User: The target is a DUF2808 domain-containing protein from Synechococcales, possibly just one domain of it: MGRTLLLLTAVLWSGHSYAQTAFLDKREFSAKGGLVKVKLGVSHSRQGAVELTVRLKGAGKDDQTPGSILTESVSIVPRAFKIPPNKFRKVLISFEPKVTTRTPYFACVVYQPPVERMDRDGRAGGSMLLATESCSRFWVMP

The starting design is a 68-residue minibinder: MSKESEKDEDADVLWTKLLPSADVDLVISENVSALERNGFEVLDVKPFPAVDDGMPVIIINIIHRKRQ

Co-folded model of the target and the binder:
Amino acid sequence: MGRTLLLLTAVLWSGHSYAQTAFLDKREFSAKGGLVKVKLGVSHSRQGAVELTVRLKGAGKDDQTPGSILTESVSIVPRAFKIPPNKFRKVLISFEPKVTTRTPYFACVVYQPPVERMDRDGRAGGSMLLATESCSRFWVMP
Amino acid sequence: MSKESEKDEDADVLWTKLLPSADVDLVISENVSALERNGFEVLDVKPFPAVDDGMPVIIINIIHRKRQ
């Protein structure tokens, strides 16, 4: 009886830490000023405070798929941060796109596996197997 | 402007990459709930297997738009 209760408790706790979300309130931007500034809201529903990293990506094989990480003339503040669950962190992405047509970009949030912290926290590889990347698309007009 | 062009400009994508061991249904329900709470309606949910740098992954595209 006691072992069954402990197993059920462990299963319930591990079932809650899977997602982070990147939110944009504005999804159309103009490149006419040269510099584009994107305000990204970041939150998560994982267990406890986690470290998240923000990336800017272009489009990949189509306009619904993120492509390569963009780093040249890109500022992300803060680029990496730790937040508790269900709290928002505002992130400012600034970059200088050179576009001639309406062009998609992706603001991405990555759960960084805590390789350095895995042994210290006593976590098994389970939480690292659930690492995710979530991206919201936005458009830049020339 | 056509109605189809306006439809494309209204719809957007939340793209999520997961390891194959992830609870896909839970991730979908959490992201759909978050979108709906933030004033979006979900139009389609497209989960599919893929390969990322030689590793199997699951991609979930959630098509959504601002609730009108």

How does it sit on the target?

Expert: Structures and outcomes here are all computed, with nothing tested in an assay. The binder's first strand pairs with a target strand, with backbone hydrogen bonds from V13, W15 and K17 to target R137, C135 and E133. Binder D12 forms salt bridges with target R27 and R137, while the second helix meets target T21 and F23.

Each trial changes the reference, meaning the best binder so far, and only predicted improvements carry forward.

User: Binder N61, in the third strand, grazes target Q64. Should I worry that N61Q might wreck binding?

Expert: Binding is predicted to worsen. The longer amide still only grazes target Q64 and the binder shifts, but the contacts don't explain the loss.

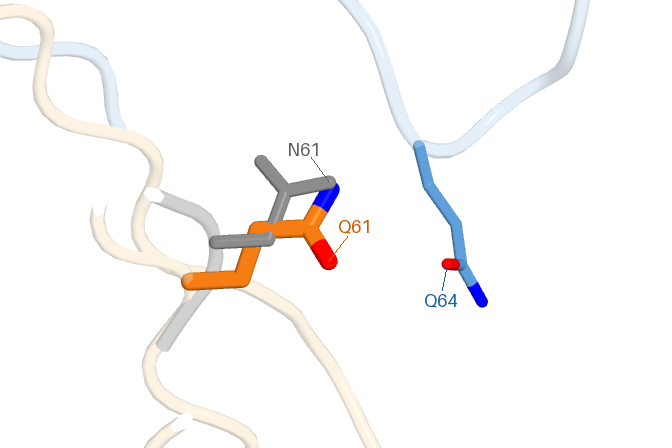
N61Q beside target Q64, with the old side chain gray, the new one orange and target residues blue. Throughout, dashed lines are the polar contacts of just the one model drawn; only those that persist from model to model count as bonds in the text.

User: E9W replaces a first-helix glutamate that brushes target R102. Stronger or weaker?

Expert: Weaker, by prediction. The tryptophan finds no lasting contact, so it may give up a mild charge attraction for nothing.

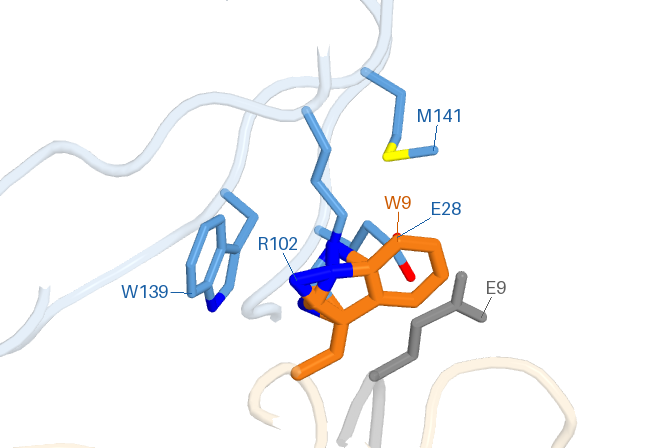
E9W with target E28, R102, W139 and M141.

User: I can only budget for improvements. Binder D12 pairs with the target arginines, L19 rests on target L129, and S21 skims it. Does D12F with L19F and S21I qualify?

Expert: It doesn't; predicted binding falls sharply, and no reliable pose emerges. Losing the salt bridges may contribute, though the three changes can't be separated.

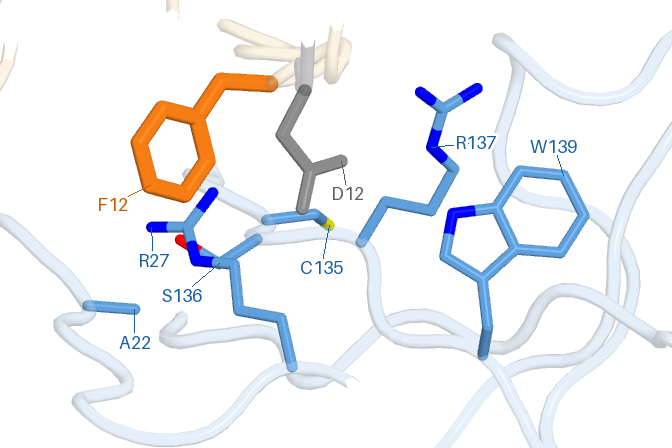
D12F overlaid on the reference pose, near target R27 and R137.

User: Binder L18 lies against target T132, F40 brushes target L24 and R27, and H64 hydrogen-bonds to that arginine. Say what L18A, F40H and H64K do together.

Expert: They loosen the modelled interaction. Binder A18, H40 and K64 only graze target T132, L24 and S136 respectively, although binder A34 gains packing on target T21. Reduced strand packing and the lost hydrogen bond are plausible costs.

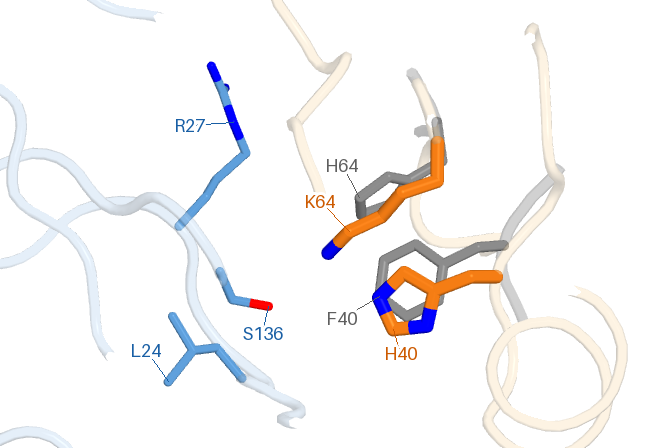
F40H and H64K with target L24, R27 and S136.

User: Binder S21 lightly touches target L129, V27 target Y18, and F40 target L24 and R27. Should combining S21I, V27Y and F40Y worry me?

Expert: Yes, binding is predicted to be far worse, with no dependable placement. All three side chains grow, so crowding is possible, but no single culprit is clear.

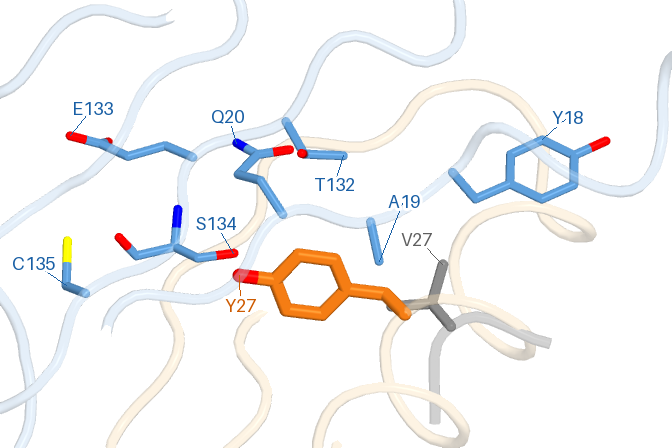
V27Y overlaid on the reference pose, near target Y18, A19 and Q20.

User: N31H replaces a second-helix asparagine that hydrogen-bonds to target T21. Which word fits, stronger or weaker?

Expert: Weaker, as computed. Histidine merely brushes target Y18, and the binder shifts. Binder D12 and L14 gain packing on target S136 and S134, but D12's salt bridge and V13's contacts with target R137 disappear. The ring probably can't reproduce the amide's bonding geometry.

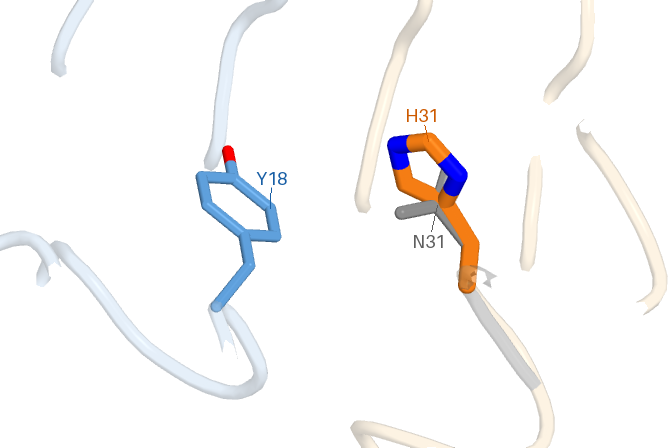
N31H near target Y18, with the old binder laid onto the new pose.

User: Binder E9 skims target R102, D12 holds its salt bridges, and L14 grazes target A22, C135 and S136. Is E9K with D12H and L14F worth my budget?

Expert: No, expected binding drops steeply, leaving no trustworthy pose. Removing two negative charges near target arginines may hurt, as may the bulkier ring on the pairing strand.

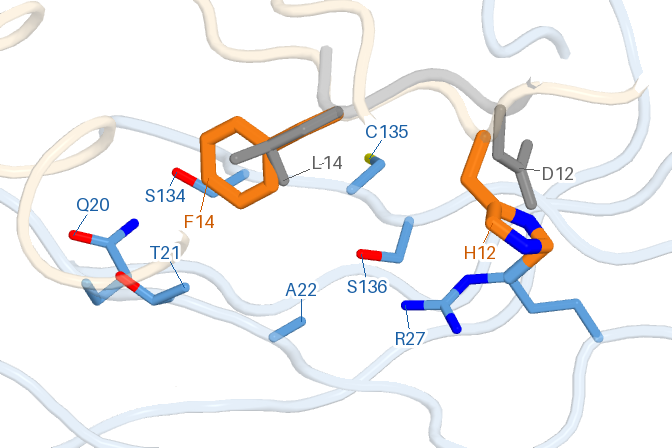
D12H and L14F with target A22, R27, C135 and S136.

User: Binder E30, in the second helix, just reaches target H16, A19 and S45. What does E30D do to the interaction?

Expert: It is predicted to loosen it. Aspartate hydrogen-bonds to target S17 and S45 and sits against target A19, while binder L35 meets target F23. However, binder L19 loses its packing on target L129, which may outweigh those gains.

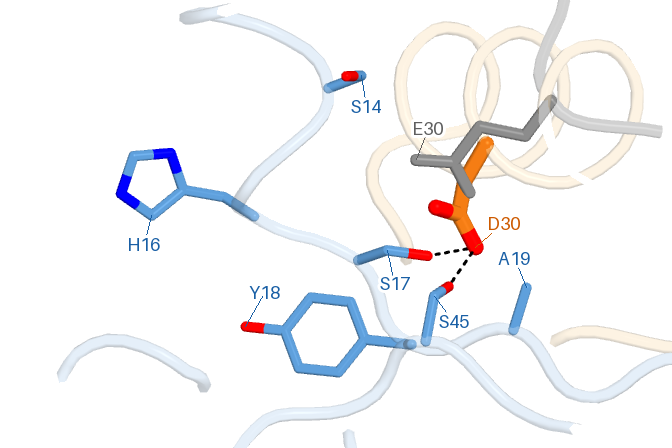
E30D with target H16, S17, A19 and S45.

User: Binder L14 has only glancing contact with target A22, C135 and S136. Could L14E wreck binding?

Expert: Yes, the predicted loss is large, and no convincing pose remains. A charge probably fares poorly in this largely nonpolar spot beside the paired strands.

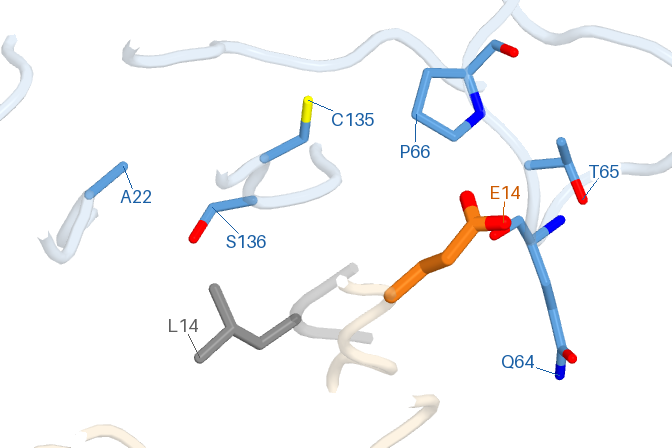
L14E overlaid on the reference pose, near target A22, C135 and S136.

User: Now combine L14E with K17R and L18D, where binder K17 pairs with target E133 and L18 leans on target T132. Stronger or weaker?

Expert: Much weaker in the prediction, without a settled pose. L14E does that alone, so this says little about the other two changes.

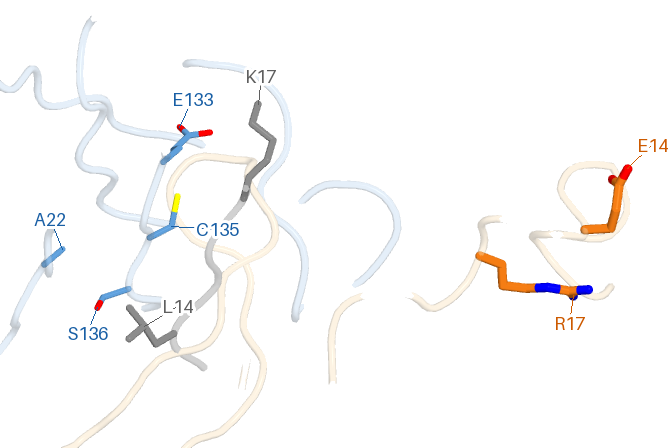
K17R and L14E overlaid on the reference pose, near target A22, E133, C135 and S136.

User: Does L14F alone, at that light contact with target A22, C135 and S136, qualify as an improvement?

Expert: It doesn't; computed binding goes down. The binder adopts a different pose, with the ring against target Y18 and S134. Phenylalanine may be too large for leucine's place.

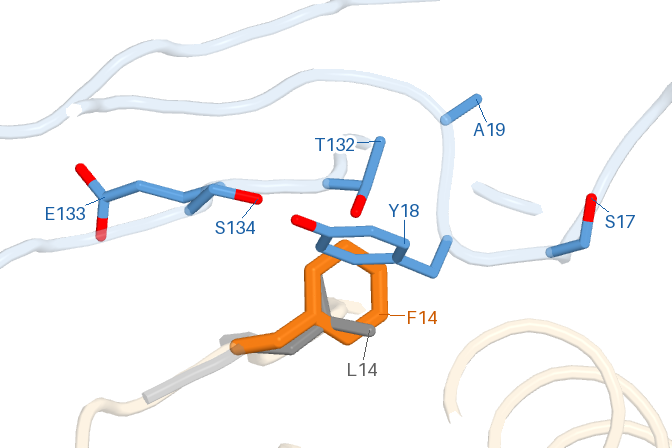
L14F near target Y18 and S134, with the old binder laid onto the new pose.

User: Binder D12 bridges to the target arginines, L14 skims target A22 and the paired strand, and A34 brushes target T21 and F23. Say what D12W, L14V and A34V do.

Expert: They greatly loosen the predicted interaction, and placement becomes uncertain. Lost charge pairing or poorly fitting side chains could each be responsible.

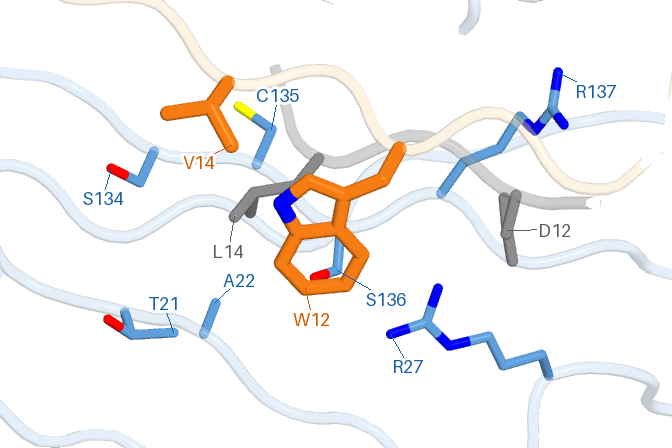
D12W and L14V overlaid on the reference pose, near target A22, R27 and R137.

User: Binder K17 bonds to target E133 through its backbone. Should I be worried about K17S?

Expert: Yes, binding is expected to worsen. In a different pose, the serine's backbone bonds to target L130 and A131 instead. Lysine's side chain may help align the strands, perhaps through attraction to target E133.

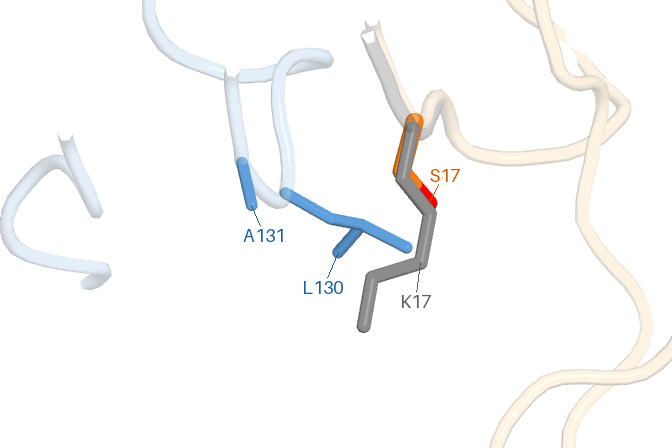
K17S near target L130 and A131, with the old binder laid onto the new pose.

User: L18F enlarges the side chain resting on target T132. Pick one: stronger or weaker?

Expert: Far weaker, as modelled, with no credible pose. Both residues are hydrophobic, which suggests that shape matters here.

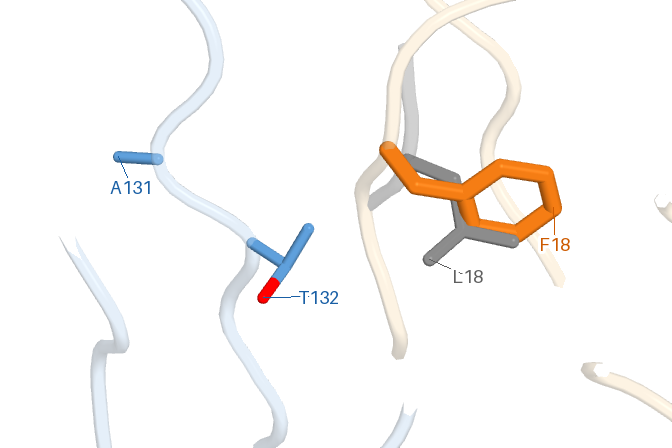
L18F with target A131 and T132.

User: L14I swaps the leucine grazing target A22, C135 and S136 for its isomer. Does it earn a place in my budget?

Expert: It doesn't; predicted binding plunges and the pose is unresolved. Isoleucine branches closer to the backbone, which may crowd the strand pairing. The starting design remains the reference.

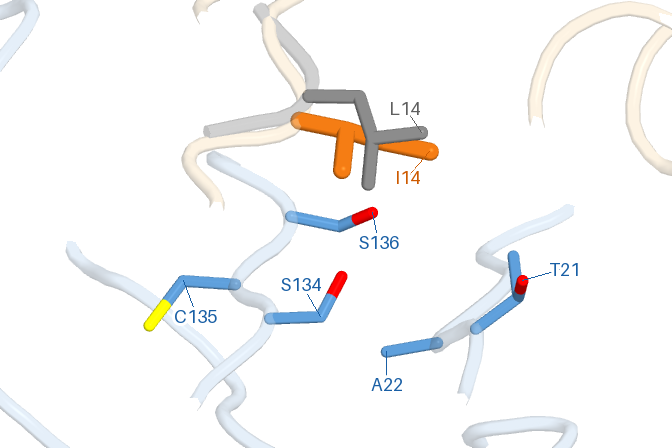
L14I with target A22, S134, C135 and S136.

User: Binder L19, in the loop after the first strand, sits against target L129. What does L19P do?

Expert: It tightens the predicted interaction, making this the new reference. Proline rests on target L130, while binder A34 and L35 gain packing on target T21 and F23. Its ring restricts the backbone, which may steady the loop and help seat the helix.

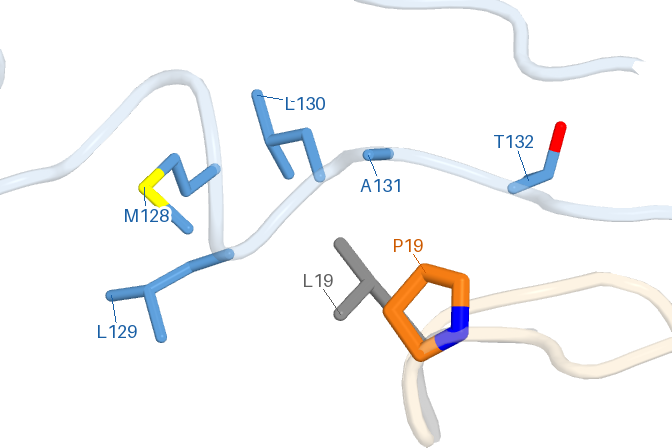
L19P with target L129, L130 and A131.

User: Binder N31 hydrogen-bonds to target T21. I'm worried N31Q might wreck binding. Should I be?

Expert: No, it is expected to enhance it, and joins L19P in the reference. Glutamine hydrogen-bonds to target S134 and the backbone of target Q20. Elsewhere, binder K66 gains a salt bridge with target D25, while binder L26 loses packing on target Y18. Unlike histidine, the longer, flexible amide seems able to link two target segments.

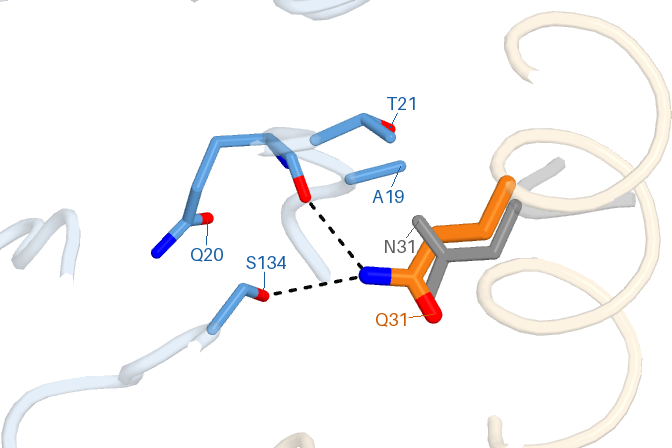
N31Q with target Q20, T21 and S134.

User: In this reference, binder D8 has no stable contact, D12 forms a salt bridge with target R27, and E30 lies against target A19 and S45, hydrogen-bonding to the serine. With D8L, D12Q and E30D, is binding stronger or weaker?

Expert: Stronger, by prediction, so all three are kept. Binder L8 still has no stable contact. Q12 stays against target R27 and hydrogen-bonds to the backbone of target L24, while D30 keeps the contact with target A19 and the bond to target S45. Binder L14 now nestles against target A22 and S134.

The new bond and packing may compensate for the lost salt bridge, but no single change can take the credit. E30D alone is unfavorable in the starting design, so either context matters or its companions offset it.

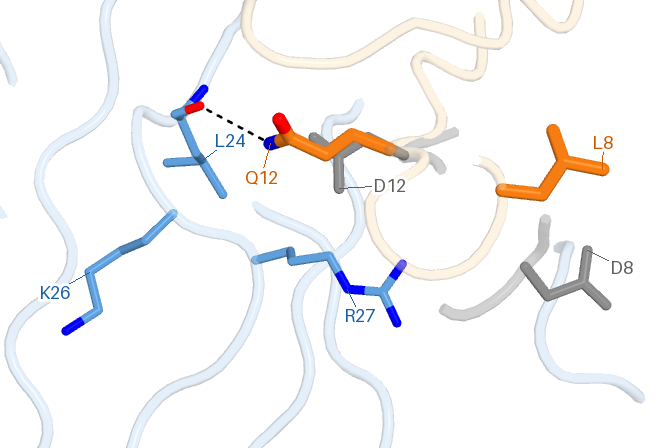
D12Q and D8L with target L24, K26 and R27.

User: Which design is best overall?

Expert: The one carrying D8L, D12Q, L19P, E30D and N31Q, which has a confidently modelled interface and is predicted to bind far better than the start: MSKESEKLEDAQVLWTKLPPSADVDLVISDQVSALERNGFEVLDVKPFPAVDDGMPVIIINIIHRKRQ

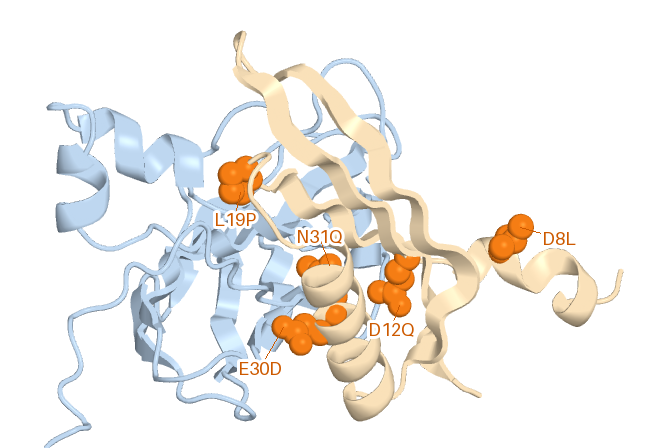
The whole final complex, with the target pale blue, the binder pale orange and side chains that differ from the start as orange spheres.

User: What does this target want from a binder?

Expert: The predictions favor a strand that pairs through binder V13, W15 and K17 with target R137, C135 and E133. Along it, W15 lies against target P66 and T16 hydrogen-bonds to target S134, though neither is varied here. Leucine is preferred at binder positions 14 and 18, and lysine over serine at 17. Position 12 accommodates aspartate or, with accompanying changes, glutamine beside target R27, so a negative charge appears optional.

Beyond the strand, they favor proline at binder position 19, beside target L129 and L130, and glutamine at 31, reaching target Q20 and S134. Binder A34, L35, N38 and F40 add packing over target T21 and F23.

They disfavor glutamate, phenylalanine or isoleucine at binder position 14, phenylalanine at 18, histidine at 31, tryptophan at 9 and glutamine at 61. Aromatic rings at 12 are suspect too, though they appear only in combinations. Along the pairing strand, the predictions favor preserving side-chain shape, even where a contact looks light and a swap looks conservative.